The target is quinolinate synthase NadA from Bergeyella cardium.

Target sequence: MGIQTQKKEKENLPVFDFMRFGDLQIPSGEHLLQSIQKLKEEKGILVFAHQNMSTEIKSVADVTGSSIRLLQKANENKLHTIAFCTSKTTAELAKALSPERKIIFSEPDLEKLYLSLKYELPEVIADDALLTRIEKVLSTEE

Starting binder sequence: SLRKLTPTEQQILLAAVEHSDDEEDLQDFLIDLGLMTEEEKPKGFTPEVVESILERAKEVMDPGAYETFKKQFEEKAKEFQ

The two are predicted to dock like this:
């Protein structure tokens, strides 16, 4: 139920502090978009969104485009944490191509993007088998 | 008429084919690259759609990469059907 040790005494809103995500208090409307931009800036997180995402998601994206364009742009920017509002496959390929960079996956929903940025979850983890396959493909074709 | 894929794009495509476990995700990759059309998406990977994808891929990929794509994609398409 609680979310912090010493800070828990400051929260008394069960819905807001409840770790059952359906109970979380989320900004609405224009405040939601503004909160997303603030989180991106405060945490130094870039948002990459597939071109088929909603206008609202694209309005808060730093890069939009096809899956290939997003992967190419991620490869050019190796220092930032990136939240991928894309297919799960695209986010996993991005992690495999840059295994030392933190990649966050966001479902294609503005409220889910907000939560993904706020909690920096879910983090994409590349396993060793995927990394080996990608390295083999790149070395053979290059 | 289709734009040739760069070597990096071809490598990403091959990885996506091998990695994908969701037909819709793979379809989205193929549509992004111009290898599949939006009109083909609801049909799925029928033999006719697969052949059209292979014809487009042959036009835009290096021959070696195309042969790898053809083998892997045909096997993956069967798995989804």
């Amino acid at each position: 139920m609680g979310i912090q040790t010493q800070k828990k005494e400051k929260e008394n809103l069960p819905v807001f502090d409840f770790m059952r995500f359906g109970d979380l208090q989320i900004p609405s409307g224009e405040h939601l978009l503004q909160s997303i931009q603030k989180l991106k800036e405060e945490k130094g997180i870039l948002v990459f969104a597939h071109q088929n995402m909603s206008t609202e998601i694209k309005s808060v994206a730093d890069v939009t485009g096809s899956s290939i364009r997003l992967l190419q742009k991620a490869n050019e920017n190796k220092l930032h944490t990136i939240a991928f509002c894309t297919s799960k496959t695209t986010a996993e390929l991005a992690k495999a191509l840059s295994p030392e960079r933190k990649i966050i996956f966001s479902e294609p929903d503005l409220e889910k993007l907000y939560l993904s940025l706020k909690y920096e979850l879910p983090e994409v983890i590349a396993d060793d088998a995927l990394l080996t396959r990608i390295e083999k493909v790149l070395s053979t074709e290059e | 008429s289709l734009r040739k894929l760069t070597p990096t794009e071809q490598q990403i495509l091959l990885a996506a084919v091998e990695h994908s476990d969701d037909e819709e995700d793979l379809q989205d990759f193929l549509i992004d690259l111009g290898l599949m059309t939006e009109e083909e998406k609801p049909k799925g990977f029928t033999p006719e759609v697969v052949e059209s994808i292979l014809e487009r891929a042959k036009e835009v990929m290096d021959p070696g990469a195309y042969e790898t794509f053809k083998k892997q994609f045909e096997e993956k398409a069967k798995e989804f059907q």

All structures and outcomes here are computed predictions, untested by experiment.

## Step 1: Positions 9, 18 and 32

Compared with the starting design, our first incumbent, a binder carrying E to F at position 9, E to V at position 18 and D to N at position 32 loses predicted affinity. In the incumbent, E18 on helix 1 forms a salt bridge with target R133, while E9 (helix 1) and D32 (helix 2) only graze the target. Valine cannot supply that charge, a plausible cost, although the variant is not placed reliably enough to check.

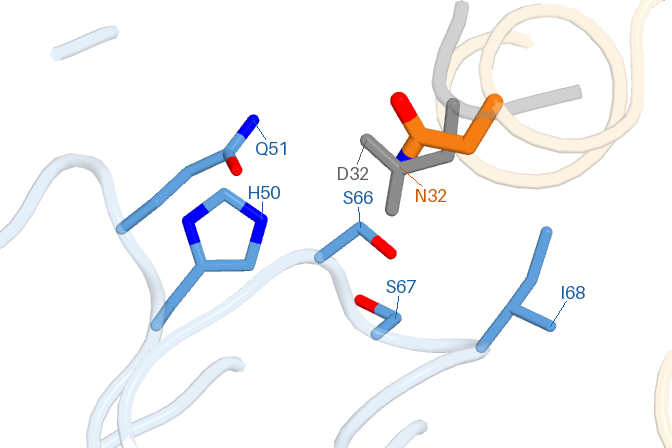
D to N at position 32 near target S66, S67 and I68, with the old side chain gray, the new orange and target residues blue. Here and below, any dashes link polar atoms that lie close in one sampled model; the description keeps to bonds found in a majority of the models.

## Step 2: Positions 9, 14 and 29

Take E to R at position 9, L to F at position 14 and F to L at position 29: this variant is predicted to bind worse. Its placement is uncertain, so we reason from the incumbent, where L14 on helix 1 meets target V137 and F29 on helix 2 spans target S67, I68, L71 and L93. Leucine may be too small for that largely nonpolar patch.

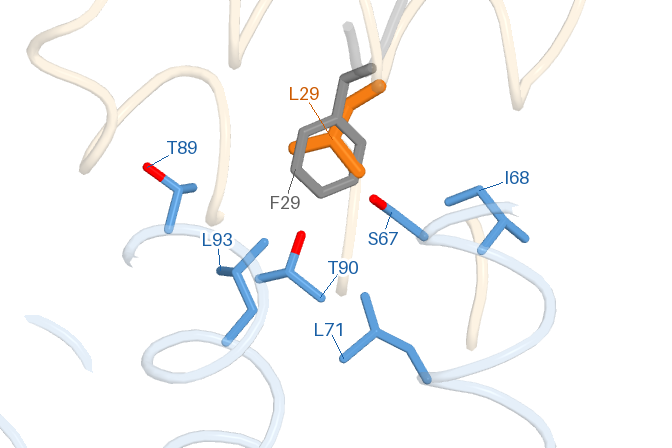
F to L at position 29, with target I68, L71 and L93.

## Step 3: Positions 9, 25 and 33

Here E to F at position 9, D to Q at position 25 and L to Y at position 33 lower predicted binding. On the incumbent's helix 2, D25 skims target S87 and T89, and L33 rests against target I68. Tyrosine might crowd the latter contact, but without a dependable model of the complex the cause stays open.

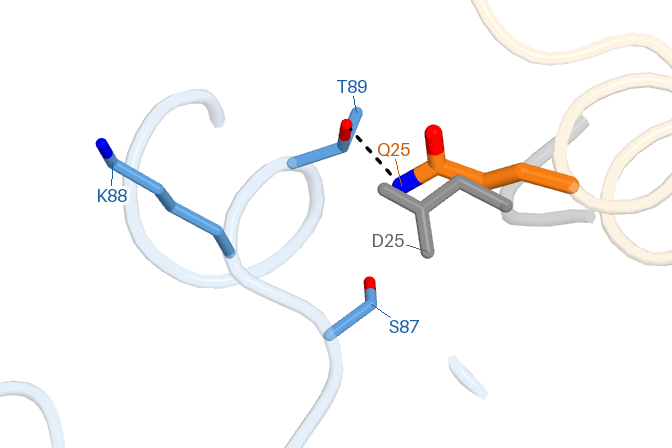
D to Q at position 25, with target S87, K88 and T89.

## Step 4: Positions 11, 18 and 19

Evaluated together, Q to S at position 11, E to D at position 18 and H to R at position 19 neither help nor hurt predicted binding, so the incumbent stays. All lie on helix 1. Binder S11 touches target V137 where Q11 reached target L138 and E141, and binder D18 keeps the salt bridge. Binder R19 trades histidine's packing and hydrogen bond for salt bridges to target E92 and D127. Gains and losses may cancel.

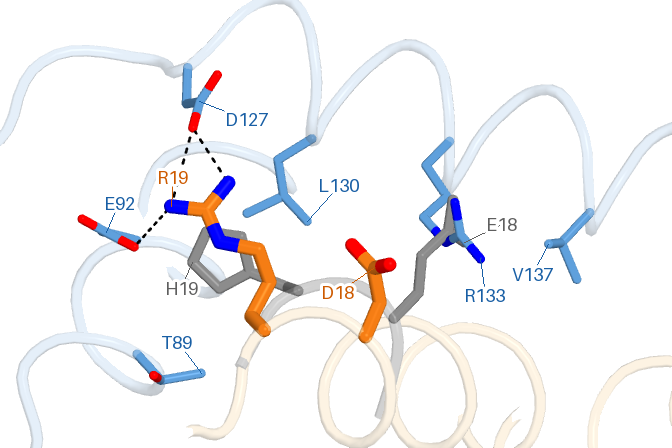
H to R at position 19 and E to D at position 18, with target E92, D127 and R133.

## Step 5: Positions 14, 18 and 20

The expected effect of L to Q at position 14, E to Q at position 18 and S to L at position 20, in a loop, is to weaken binding. No trustworthy arrangement emerges. Chemically, the glutamines replace a nonpolar partner for target V137 and a charged partner for target R133, and either loss could matter.

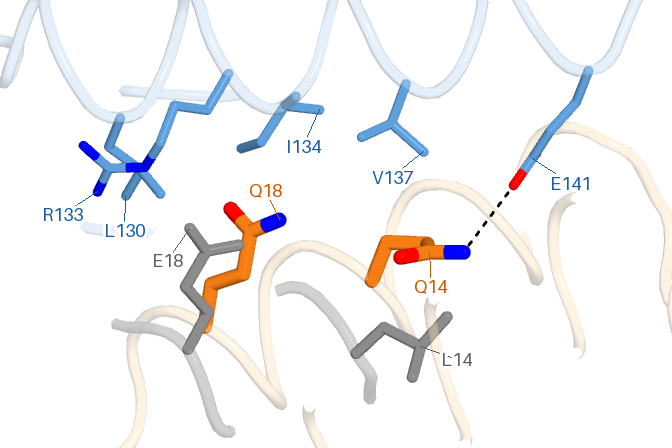
E to Q at position 18 and L to Q at position 14, with target R133 and V137.

## Step 6: Positions 19, 32 and 59

Relative to the incumbent, the binder with H to M at position 19, D to E at position 32 and E to K at position 59 shows a large gain in predicted affinity. All three mutations carry forward into the new incumbent.

Binder M19 gives up histidine's hydrogen bond to target E92 but settles among target E92, L93, A96, L130 and I134, a mostly hydrophobic surface suited to a flexible, nonpolar side chain. Binder E32, a methylene longer than aspartate, now hydrogen-bonds to target S66 and the backbone of target S67 and I68. Binder A16 and E18 also gain packing, against target L93 and I134 respectively. K59, on binder helix 4, makes no lasting contact, so positions 19 and 32 probably account for the gain, in unknown shares.

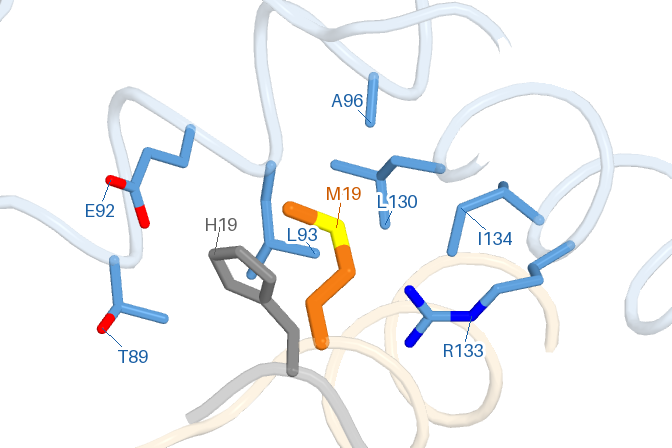
H to M at position 19, with target E92, L93, A96, L130 and I134.

## Step 7: Positions 19, 55 and 68

Consider M to K at position 19, E to A at position 55 and T to V at position 68: the variant is predicted to bind far worse. Binder K19 pairs with target D127 but retains only target L130 from methionine's patch, suggesting that a salt bridge cannot repay the lost packing. On binder helix 5, V68 swaps a hydrogen bond to target T140 for contact with target V137. Position 55 makes no steady contact either way.

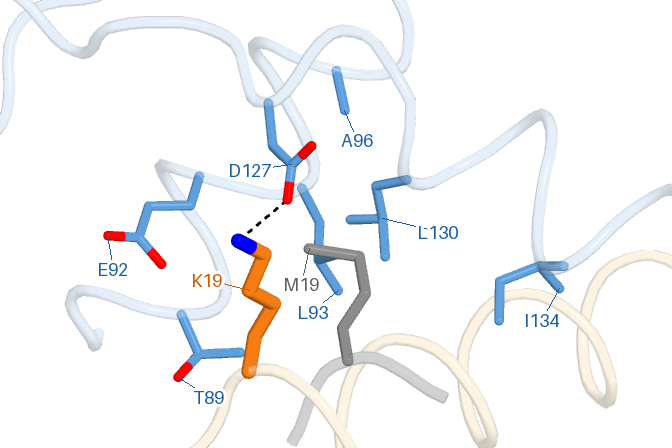
M to K at position 19, with target L93, D127 and L130.

## Step 8: Positions 18, 32 and 64

Here E to D at position 18, E to D at position 32 and G to A at position 64, on helix 5, sharply lower modelled binding. Binder D18 keeps its salt bridge but loses target I134 and V137. Binder D32 hydrogen-bonds to target H50 and S67 but no longer reaches target I68. With both charges preserved, side-chain length is the likely issue.

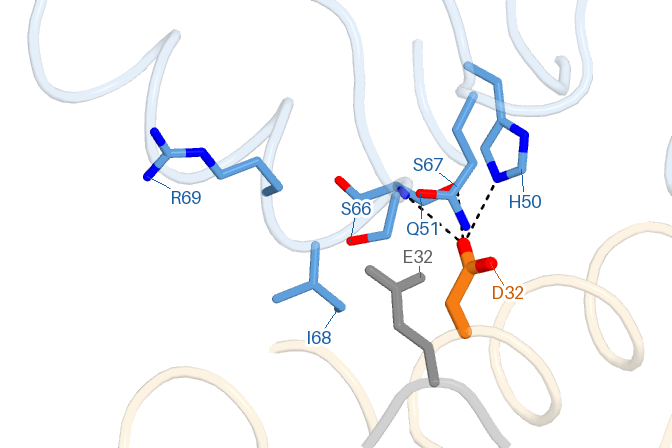
E to D at position 32, with target H50, S66, S67 and I68.

## Step 9: Positions 12, 18 and 29

Assessed as a set, I to V at position 12, E to D at position 18 and F to L at position 29 badly hurt predicted binding. Binder V12, on helix 1, still meets target I68 and L71. However, binder D18 retains only its salt bridge, and L29 touches only target I68. Thinner coverage of the hydrophobic surface probably explains the loss.

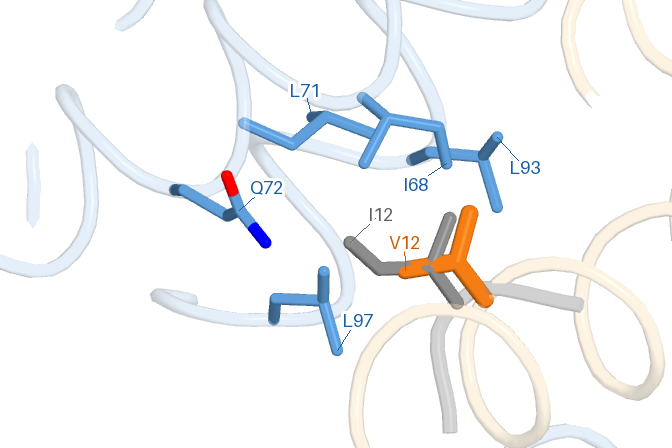
I to V at position 12, with target I68 and L71.

## Step 10: Positions 18, 19 and 32

What E to K at position 18, M to Q at position 19 and E to D at position 32 do to computed binding is weaken it greatly. Binder K18 puts a positive charge beside target R133, turning attraction into likely repulsion. Binder Q19 hydrogen-bonds to target E92 but leaves much of the nonpolar patch, D32 loses target I68, and the whole binder shifts.

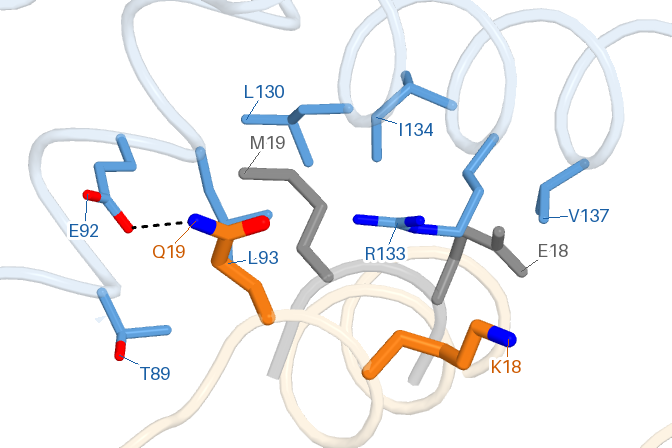
M to Q at position 19 and E to K at position 18, with target E92, L130 and R133.

## Step 11: Positions 9, 15 and 32

Against the incumbent, a binder with E to S at position 9, A to V at position 15 and E to H at position 32 shows a large loss of predicted affinity. It cannot be positioned with confidence. The incumbent's A15, on helix 1, lies against target I134, where branched valine may not fit, and histidine is unlikely to reproduce glutamate's hydrogen bonds.

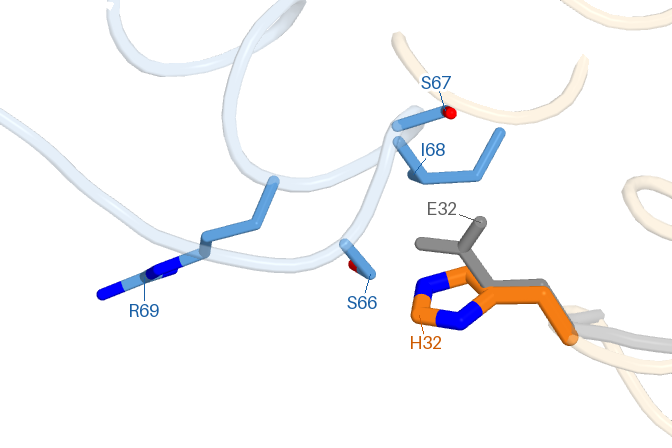
E to H at position 32 near target S66, S67 and I68, with the variant superimposed on the incumbent's pose.

## Step 12: Positions 14, 32 and 33

Now take L to I at position 14, E to D at position 32 and L to F at position 33: binding is predicted to be much worse. Binder I14 keeps target V137 and L138 but loses E141, and binder F33 still contacts target I68. Yet binder D32 and the unchanged F29 both lose target I68, so a looser hold on that residue may be responsible.

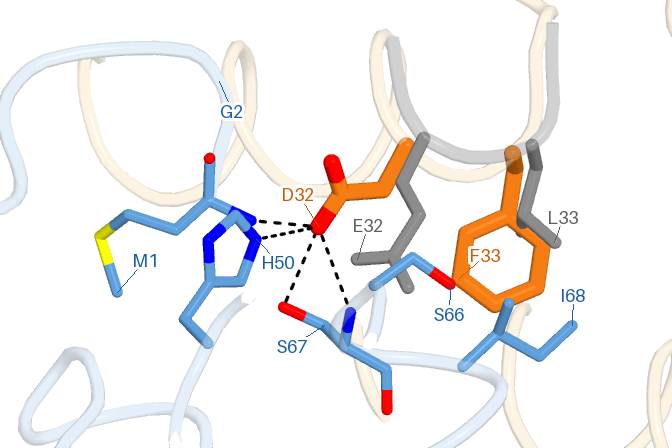
E to D at position 32 and L to F at position 33 near target H50, S67 and I68, with the incumbent superimposed on the new pose.

## Step 13: Positions 7, 11 and 62

Here P to K at position 7, Q to R at position 11 and D to S at position 62 raise predicted binding, and this variant becomes the incumbent. On binder helix 1, K7 brushes target E141, where proline made no stable contact, and R11 keeps glutamine's contact with target L138. In a binder loop, S62 removes a negative charge that sat close to target E141. Packing at these positions changes little, so a better charge match is a reasonable inference, though no mutation is tested alone.

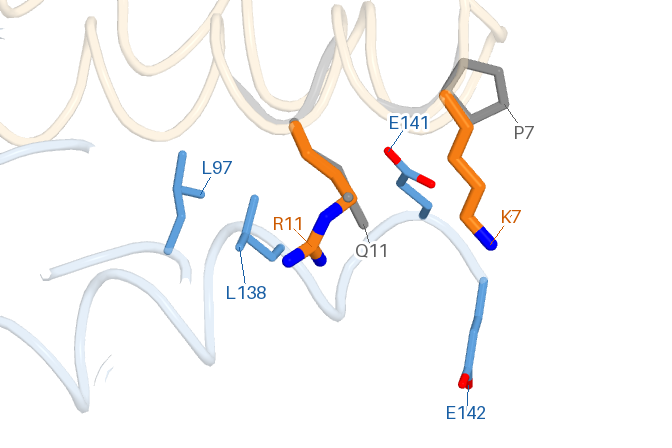
Q to R at position 11 and P to K at position 7, with target L138, E141 and E142.

## Step 14: Positions 11, 18 and 32

On evaluation, R to K at position 11, E to I at position 18 and E to R at position 32 severely hurt predicted binding. The variant finds no convincing placement. Lysine conserves charge, so suspicion falls on losing the glutamates that engage target R133 and S66.

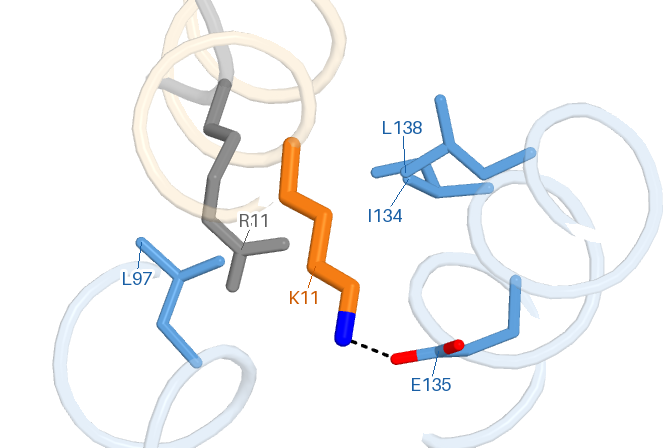
R to K at position 11, with target L97 and L138.

## Step 15: Positions 18, 19 and 32

The modelled effect of E to R at position 18, M to Q at position 19 and E to D at position 32 is much weaker binding. Binder R18 and D32 make only glancing contact, the arginine perhaps repelled by target R133. Binder Q19 hydrogen-bonds to target E92 but loses target L93, A96 and I134. Glutamine approximates methionine's size without its hydrophobicity.

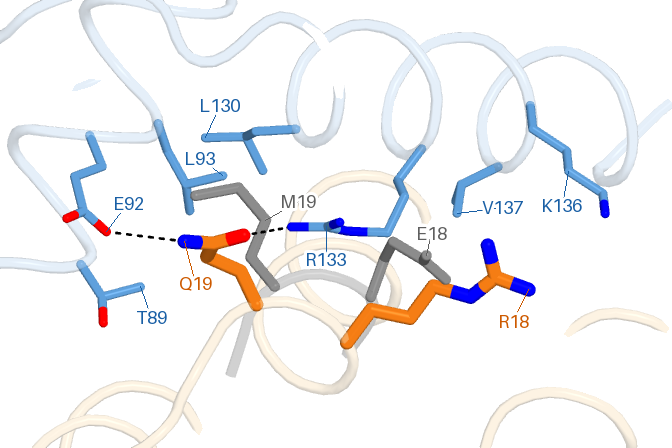
M to Q at position 19 and E to R at position 18, with target E92, L130 and R133.

## Step 16: Positions 19, 29 and 33

Compared with the incumbent, the binder carrying M to Q at position 19, F to S at position 29 and L to V at position 33 shows a steep drop in predicted affinity. Binder Q19 retains just target L93 and L130, S29 keeps only target I68, and V33 scarcely reaches the target. The binder shifts, plausibly because helix 2 has lost so much nonpolar bulk.

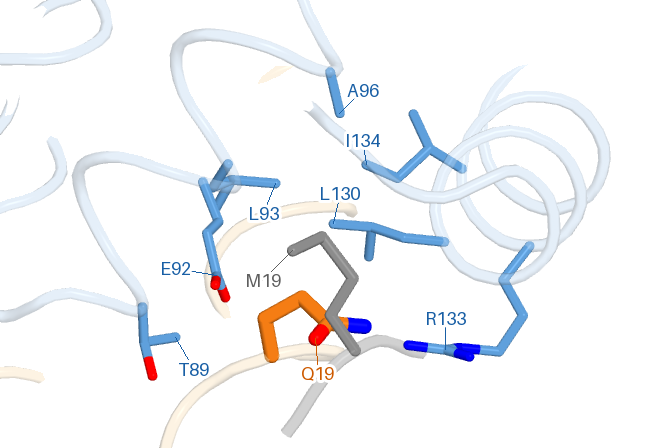
M to Q at position 19, with target L93, A96 and L130.

## Step 17: Positions 9, 16 and 18

Consider E to H at position 9, A to L at position 16 and E to R at position 18: this variant is expected to bind far worse. Its bound geometry is unresolved. Leucine may overfill the space where A16, on binder helix 1, meets target L93, and arginine would face a like charge in target R133.

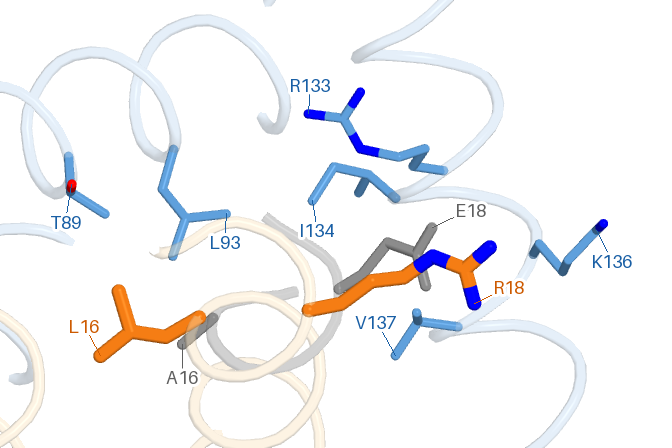
E to R at position 18 and A to L at position 16, with target L93 and R133.

## Step 18: Positions 9, 15 and 18

Here E to S at position 9, A to R at position 15 and E to Q at position 18 greatly lower predicted binding. Again no reliable complex emerges. Arginine is probably too large and polar where binder A15 touches target L97, and glutamine cannot sustain the salt bridge.

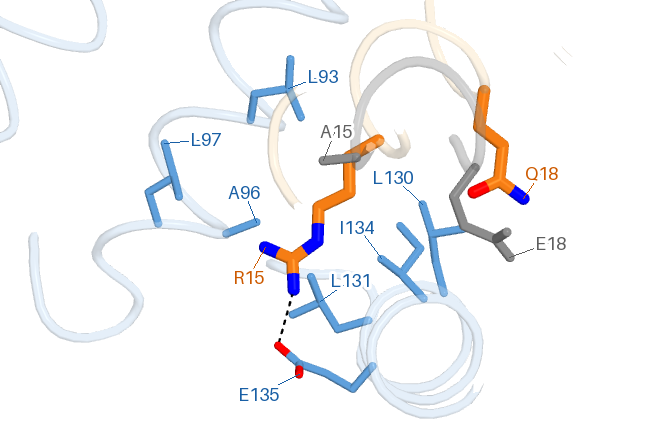
A to R at position 15 and E to Q at position 18, with target L93, L97 and I134.

## What the target favors

The best design comes from step 13 and combines its mutations with those of step 6. It has a confidently modelled interface and is predicted to bind far better than the start.

Final binder sequence: SLRKLTKTEQRILLAAVEMSDDEEDLQDFLIELGLMTEEEKPKGFTPEVVESILERAKKVMSPGAYETFKKQFEEKAKEFQ

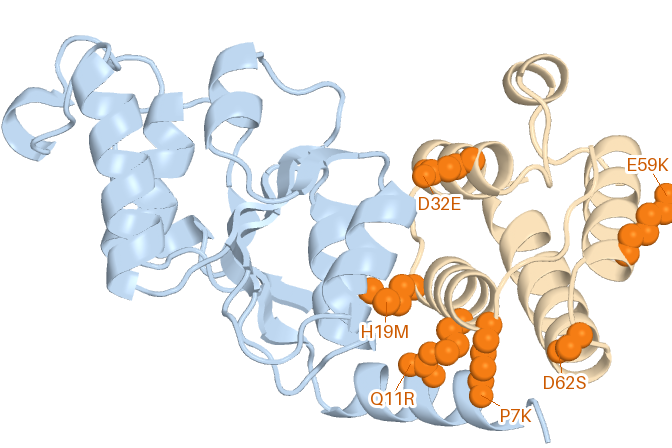
The final complex, with the target pale blue, the binder pale orange and side chains that differ from the start as orange spheres.

Because mutations always come in groups, the preferences at single positions are inferences. The predictions favor a hydrophobic center: methionine at binder position 19 against target L93, A96, L130 and I134, and phenylalanine at 29 across target I68, L71 and L93. Binder I12, L14 and L33 extend this surface, with small alanines at 15 and 16.

They also favor glutamate at binder positions 18 and 32, apparently for both reach and charge. The first pairs with target R133 while lying along I134 and V137, and the second hydrogen-bonds to target S66 and the I68 backbone. Near target E141, neutral or positive side chains appear preferable.

The changes to avoid, by these predictions, are shortening those glutamates or removing or reversing their charge, replacing binder M19 with a polar residue, shrinking binder F29, and adding bulk at binder positions 15 and 16.